# Mutations in a minibinder against a KTSC domain-containing protein

The target was a KTSC domain-containing protein from Pseudomonadota.

Target sequence: MDTAIATRPAIPLVTVESSQIAAIGHDAATNTLAVQFPSKTDRPGSVYHYANFTAADYAAFQAAESKGKHFIHQIKPFEEKYPFTRIS

Starting binder sequence: QPLFSPSAADDVLSLIFILSVLGANALADEIDEVADMVKDVLDKLLKKGVSKEQKLETLRMAMETMAGEKNMSDEFRNKVIKLLDDFVNN

The two are predicted to dock like this:
């Protein structure tokens, strides 16, 4: 069996001030948003990747006063535009 | 005039996040943990002394959120409905 199952490159996450989102990151080469959600324990929270997330989309998200409100209103409802995959 | 203080509004937003993201995508072995996260947020609202009106609006938003999540398991829905019922009646 091939041991090199193609793994998705890690997208560096930066902690943000939010009760709803623990960290965010972006890979402009693949237009991929990474979002980490809070955890109830000391284990790291779940991480999701959102596709088709342009640099302009990321700049708007980074500039939002509330990352949680921005995600719920501008990202989450548009699953066809931003298909997602749970990474961990 | 806002129904919720900024602090309570943030708790309600956290509840919607837990339901629409974590609950909607919860694997069978994650359901109890995510339901506990829901309970923790509802308990925070209770400790803040939310009124009956605030409890009913919280319930309305939670039910609307769950109704919009096609992939949420019935097991998780039923657990959250019980937690919301306890929340409103406390």
């Amino acid at each position: 069996m091939d041991t090199a199952i193609a793994t998705r490159p890690a997208i560096p996450l930066v902690t943000v001030e939010s009760s709803q989102i623990a960290a965010i990151g972006h890979d402009a080469a693949t237009n991929t948003l990474a979002v980490q959600f809070p955890s109830k324990t000391d284990r790291p929270g779940s991480v999701y990747h959102y596709a088709n997330f342009t640099a302009a989309d990321y700049a708007a998200f980074q500039a939002a006063e509330s990352k949680g409100k921005h995600f719920i209103h501008q990202i989450k409802p548009f699953e066809e535009k931003y298909p997602f995959t749970r990474i961990s | 005039q806002p129904l919720f203080s900024p602090s309570a509004a943030d708790d309600v937003l956290s509840l919607i996040f837990i339901l629409s993201v974590l609950g909607a995508n919860a694997l069978a072995d994650e359901i109890d943990e995510v339901a506990d996260m829901v309970k923790d947020v509802l308990d925070k609202l209770l400790k803040k002394g939310v009124s009956k009106e605030q409890k009913l609006e919280t319930l309305r938003m939670a039910m609307e959120t769950m109704a919009g999540e096609k992939n949420m398991s019935d097991e998780f829905r039923n657990k959250v409905i019980k937690l919301l019922d306890d929340f409103v009646n406390n």

All structures and mutational effects were computed, and none was measured experimentally.

## Helix 1 opposite target Gln20 and Phe37

The first step changed binder Phe17 to Trp in helix 1 and Glu33 to Asp in helix 2, and was predicted to diminish binding greatly. Phe17 had nestled among target Gln20, Phe37, Gly68, Phe71 and Ile72, while Glu33 lay against target Lys40. The mutant could not be placed reliably. Tryptophan may have been too bulky, but neither mutation was tested alone.

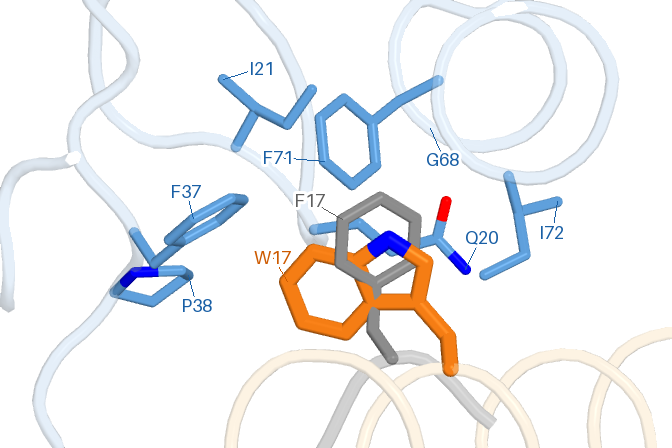
Binder Phe17 to Trp, with the old side chain gray, the new one orange, and target residues including Phe37, Phe71 and Ile72 blue. Only one of the repeated predictions is pictured each time, with dashes for its possible hydrogen bonds; only those that persist from model to model count as bonds in the text.

Mutating Ser14 to Gln and Phe17 to Tyr gave a much poorer predicted binder. Gln14 preserved serine's hydrogen bond to target Gln20. Tyr17 bonded to that residue's backbone but lost target Gly68 and Phe71, suggesting that a hydroxyl fitted this largely nonpolar pocket badly, although Gln14 may also have contributed.

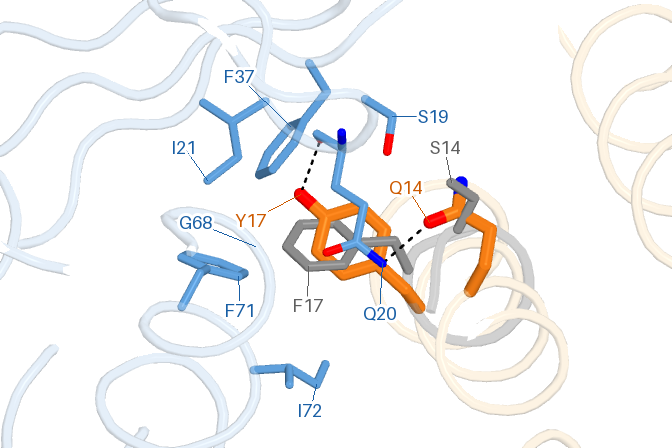
Ser14 to Gln and Phe17 to Tyr beside target Gln20, Phe37 and Ile72.

Leu13 to Ser, in helix 1, was predicted to be neutral and was not retained. Leucine had rested on target Lys69, whereas serine only grazed target Gln20. Binder Asp36 gained a salt bridge to target Lys40. The leucine contact thus appeared dispensable or readily offset.

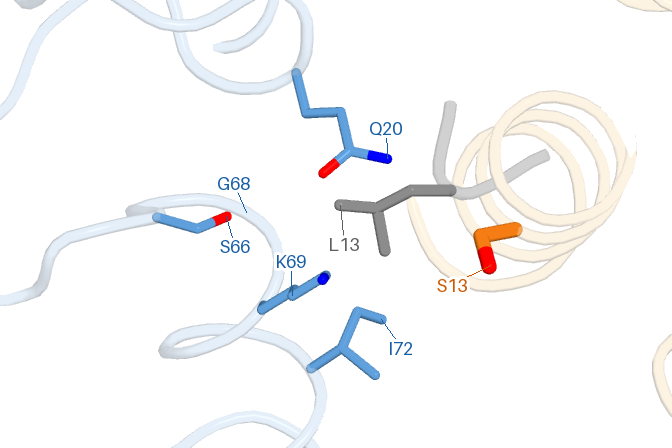
Leu13 to Ser near target Gln20, Gly68 and Lys69.

With Leu13 to Lys, the modelled interface deteriorated sharply. Lysine found no stable partner, and the binder shifted on the target. Because serine had been tolerated, repulsion from target Lys69 was a likelier cause than lost packing.

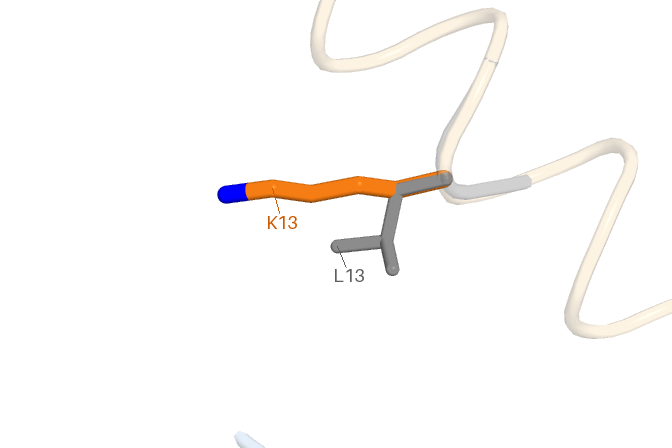
Leu13 to Lys, with the old binder superimposed on the new pose.

## Around target Tyr48 and Lys40

Val21 to Tyr in helix 1, combined with Asp40 to Trp in helix 2, was predicted to be strongly deleterious. Tyr21 kept valine's contacts with target Phe37, Phe71 and Lys76 and added a backbone hydrogen bond to target Tyr48. Trp40 leaned on target Lys40 but could not reproduce aspartate's salt bridge, a plausible part of the cost.

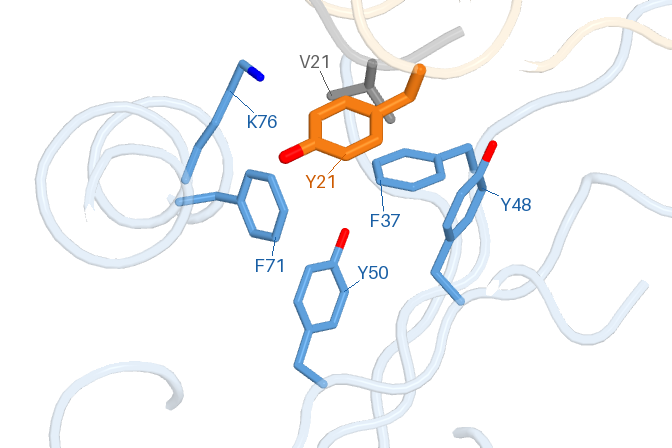
Val21 to Tyr among target Phe37, Tyr48, Phe71 and Lys76.

Pairing Val21 to Tyr with Asn25 to Phe produced a design inferior by the score. Tyr21 behaved as before. Phe25, also in helix 1, turned asparagine's marginal contacts into packing on target Tyr48 and Phe84 and a backbone hydrogen bond to target Arg86. These gains did not explain the decline.

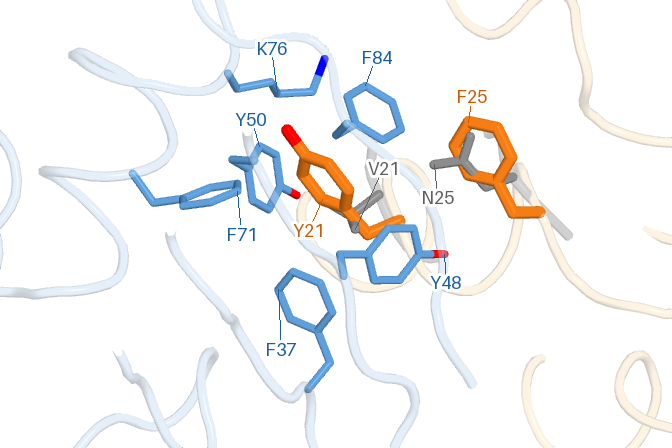
Val21 to Tyr and Asn25 to Phe with target Phe37, Tyr48 and Phe84.

Met37 to Thr, in binder helix 2, was predicted to diminish binding. Methionine had lain along target Lys40, which threonine scarcely reached. The shorter, branched side chain probably sacrificed useful packing, even though binder Asp36 gained a salt bridge to the same lysine.

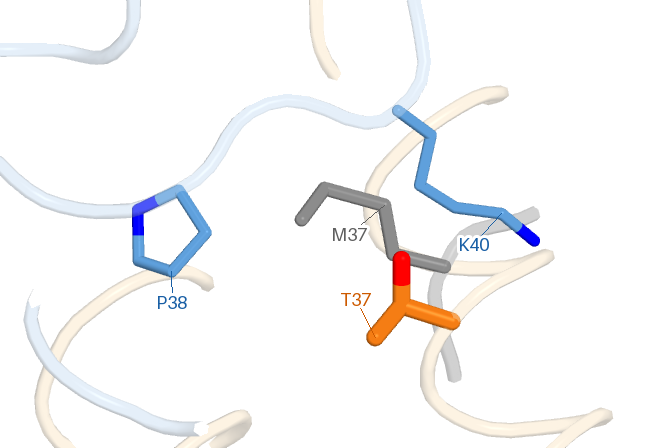
Met37 to Thr beside target Pro38 and Lys40.

## The binding face of helix 1

Changing Phe17 to Arg and Leu22 to Phe yielded a far poorer predicted binder. Both original residues had touched target Phe37, and no dependable binding arrangement emerged for the mutant. Burying a charge in the pocket around binder position 17 was a likely penalty, though its effect could not be separated from that of Phe22.

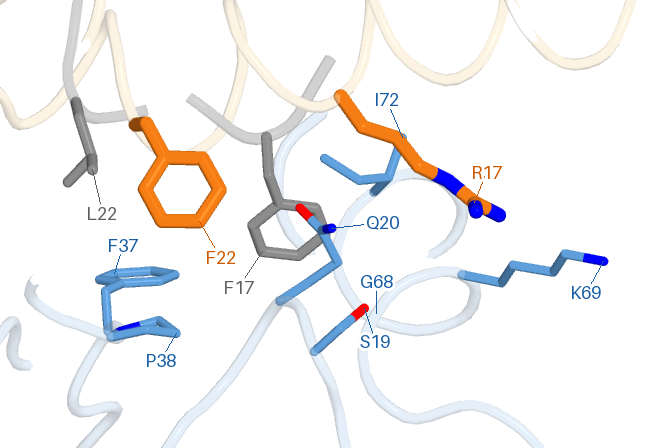
Phe17 to Arg and Leu22 to Phe with target Gln20, Phe37 and Ile72.

The next step, Ser14 to Asn with Asn25 to Val, made the modelled interface deteriorate markedly. Val25 settled against target Tyr48, but Asn14 only brushed target Gln20. Losing serine's hydrogen bond there may have outweighed the added packing.

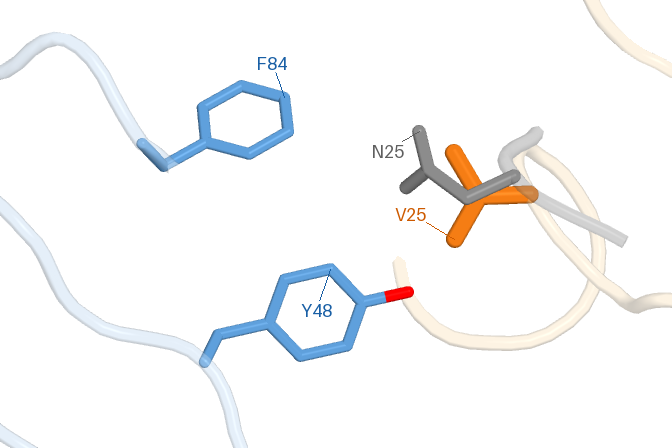
Asn25 to Val near target Tyr48 and Phe84.

Ser14 to Arg alone was predicted to be deleterious. The hydrogen bond to target Gln20 gave way to glancing contact with target Ser19 and Gln20, suggesting that a short hydroxyl suited this spot better than a long, charged chain.

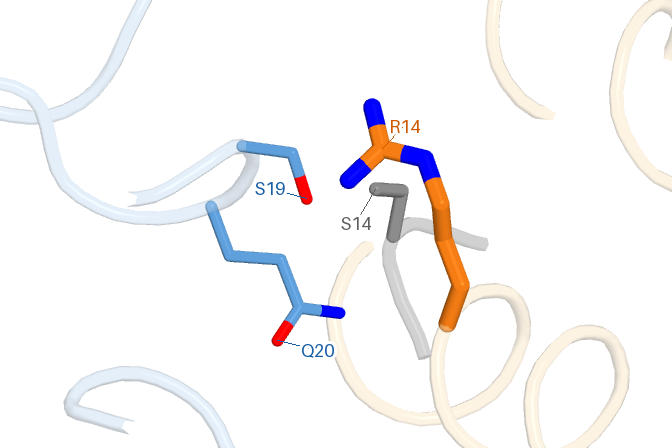
Ser14 to Arg beside target Ser19 and Gln20.

## The edge near target Arg86

Pro6 to Asp in helix 1 and Leu27 to Glu in the following loop were together predicted to boost binding, and this design replaced the starting one as the parent. Position 6 made no lasting target contact before or after, and position 27 remained at the fringe of target Arg86. Binder Glu33 gained a salt bridge to target Arg43. Added negative charge may have complemented these arginines, but direct contacts accounted for neither mutation's role.

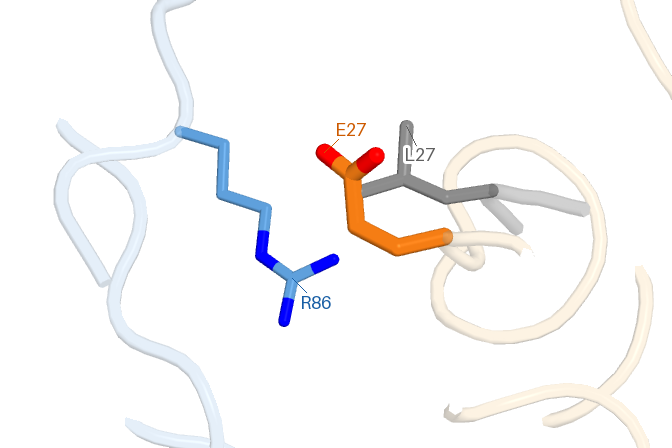
Leu27 to Glu near target Arg86.

On this parent, Glu30 to Ala in helix 2 was far inferior by the score. Alanine lost the salt bridge to target Arg86 and made no replacement contact. Binder Asn25 also lost its packing on target Tyr48 and its backbone hydrogen bond to Arg86, and binder Glu33 left target Thr41. The salt bridge therefore seemed to steady this whole edge.

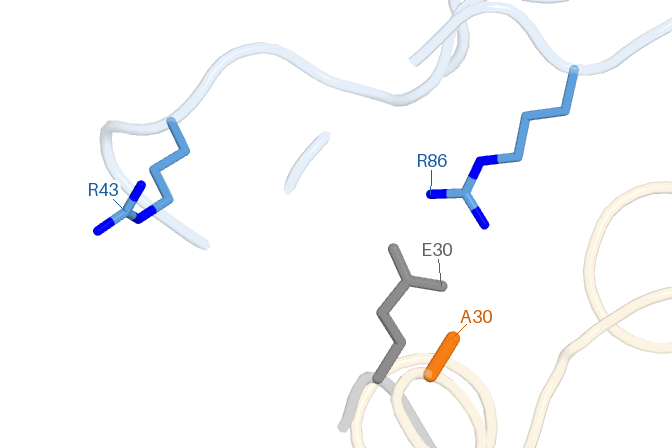
Glu30 to Ala opposite target Arg43 and Arg86.

Ser14 to Gln with Asn25 to Asp was predicted to diminish binding substantially. Gln14 still bonded to target Gln20, but binder Asp10 lost its hydrogen bonds to target Ser19 and Gln20, perhaps displaced by its longer neighbor. Asp25 formed a hydrogen bond to target Tyr48 while giving up the packing there and the backbone bond to target Arg86. Either disturbance could have mattered.

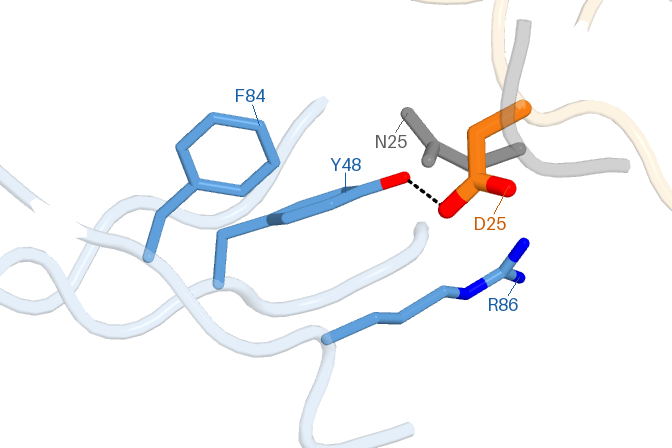
Asn25 to Asp with target Tyr48, Phe84 and Arg86.

## The helix junction near target Ser46 and Tyr48

Mutating Leu22 to Asp in helix 1 and Ala28 to Pro in helix 2 improved the modelled interface, and both were carried forward. Position 22 exchanged packing on target Phe37 for a hydrogen bond to target Ser46, while binder Val21 lost contact with target Lys76. Neither residue at position 28 engaged the target steadily. The new polar bond, a stiffer start to helix 2, or both may have helped.

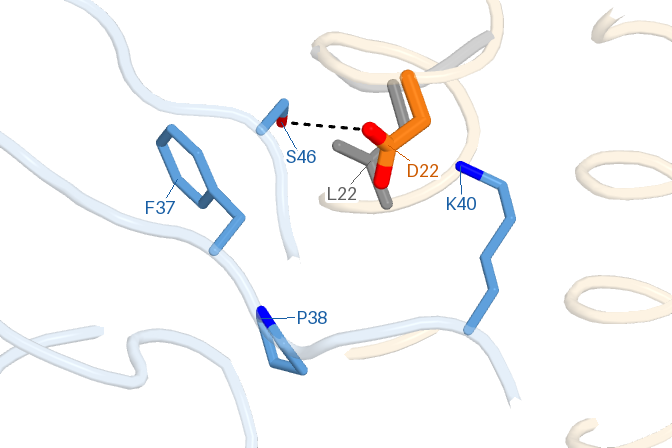
Leu22 to Asp among target Phe37, Lys40 and Ser46.

Asp22 to Tyr gave a much poorer predicted binder than the new parent. Tyrosine reached target Phe37 and bonded to the backbone of target Pro38, but the bond to target Ser46 disappeared and binder Asn25 disengaged from target Tyr48. The large ring apparently disrupted more than it supplied.

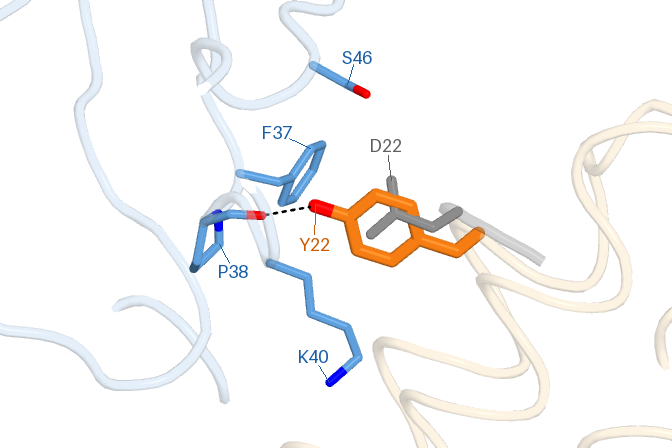
Asp22 to Tyr beside target Phe37, Pro38 and Ser46.

Together, Asn25 to Ile and Glu30 to Lys were predicted to be highly deleterious. Ile25 stayed against target Tyr48 but lost the hydrogen bonds to it and to target Arg86. Glu30 had formed salt bridges with target Arg43 and Arg86, whereas Lys30 had no steady partner. Charge reversal probably contributed, consistent with the earlier alanine result.

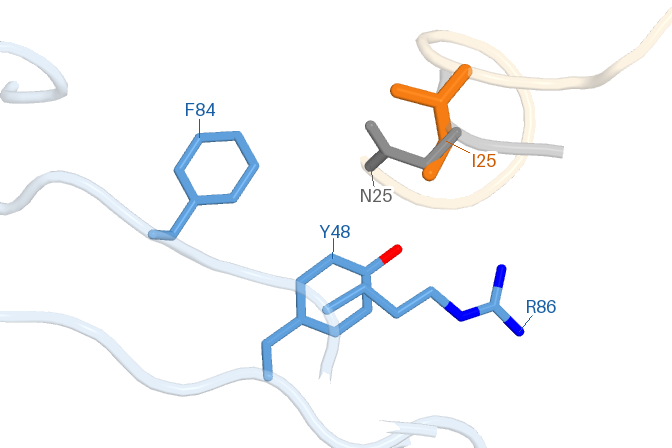
Asn25 to Ile near target Tyr48, Phe84 and Arg86.

## Target Gln20 and the adjoining pocket

Ser14 to Thr left predicted binding essentially unchanged, and the parent kept serine. Threonine maintained the hydrogen bond to target Gln20, as expected of another small hydroxyl side chain. Binder Asp22 gained a salt bridge to target Lys40 without evident benefit.

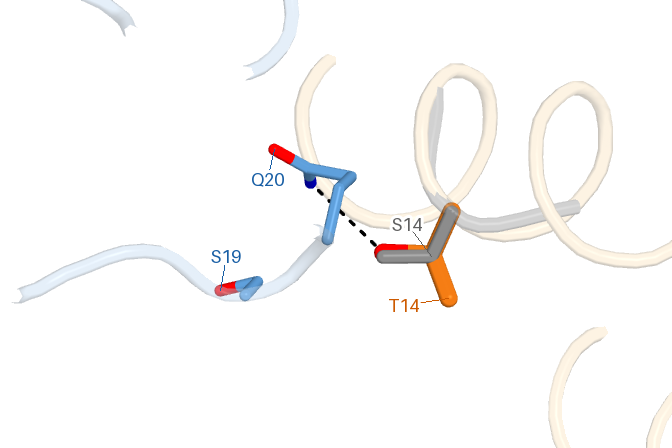
Ser14 to Thr beside target Ser19 and Gln20.

Phe17 to Ile was predicted to boost binding and became part of the parent. Isoleucine lost contact with target Ile21 but retained target Gln20, Phe37, Gly68, Phe71 and Ile72. Binder Ile16 now met target Ile72, and binder Val21 gained packing on target Phe71 and a backbone hydrogen bond to target Tyr48. The smaller hydrophobic residue may have let helix 1 sit more snugly.

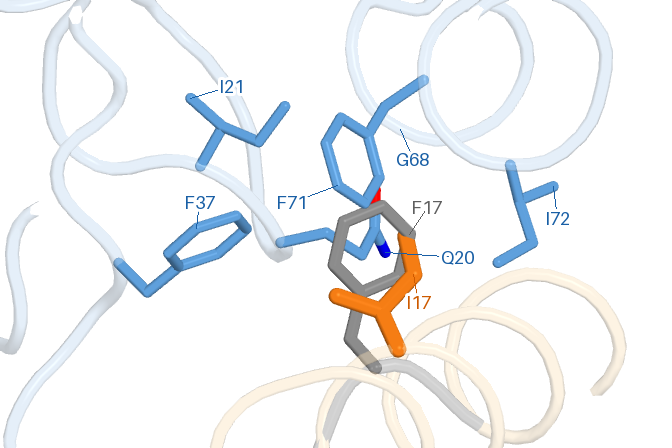
Phe17 to Ile among target Gln20, Phe37, Phe71 and Ile72.

Ser14 to Asn with Asp22 to Pro was inferior by the score. Hydrogen bonds to target Gln20 and Ser46 were replaced by packing on target Gln20 and Phe37, and binder Asn25 lost its bond to target Tyr48. New hydrogen bonds from binder Glu33 to target Ser39 and the Lys40 backbone apparently did not compensate. Proline may also have strained helix 1.

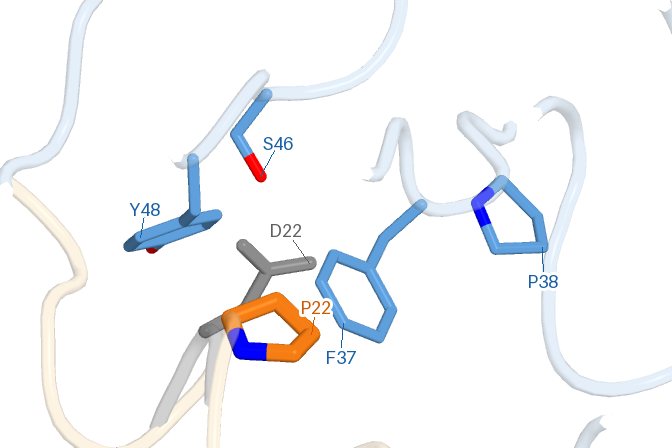
Asp22 to Pro near target Phe37, Ser46 and Tyr48.

## The interface as a whole

The best design carried Pro6 to Asp, Phe17 to Ile, Leu22 to Asp, Leu27 to Glu and Ala28 to Pro. It was a far better predicted binder than the starting design, with a confidently modelled interface.

Final binder sequence: QPLFSDSAADDVLSLIIILSVDGANAEPDEIDEVADMVKDVLDKLLKKGVSKEQKLETLRMAMETMAGEKNMSDEFRNKVIKLLDDFVNN

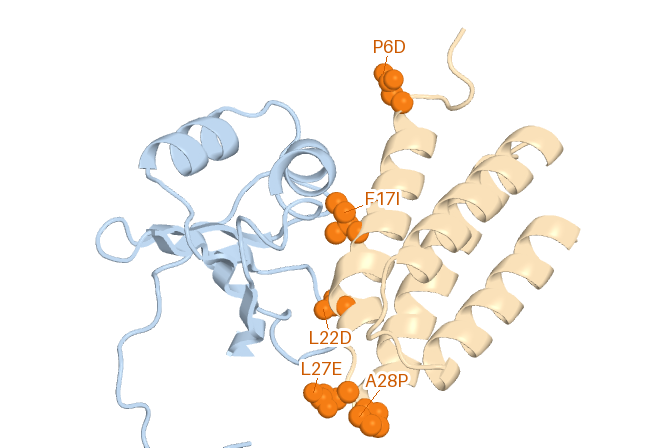
The final complex, with the target pale blue, the binder pale orange and side chains that differ from the start as orange spheres.

The predictions favored a compact hydrophobic center, with binder Ile17 against target Phe37, Phe71 and Ile72, flanked by binder Ile16 and Val21. Around it they favored short polar side chains: Ser or Thr at position 14 and Asp10 for target Gln20, Asp22 for target Ser46, and Asn25 for target Tyr48. On helix 2, Glu30 paired with target Arg86 appeared especially important, while Met37 and Asp40 held target Lys40. Asp6, Glu27 and Pro28 entered only in pairs of mutations, so their individual value remained unknown.

The predictions disfavored positive charge at binder positions 13 and 14, loss of the acid at 30, tyrosine at 22 and threonine at 37. Designs with Trp, Tyr or Arg at 17, Tyr at 21, or a replacement for Asn25 also fared poorly, though always alongside another mutation. Extra packing was generally a poor trade when an existing hydrogen bond or salt bridge was lost with nothing suitable in its place.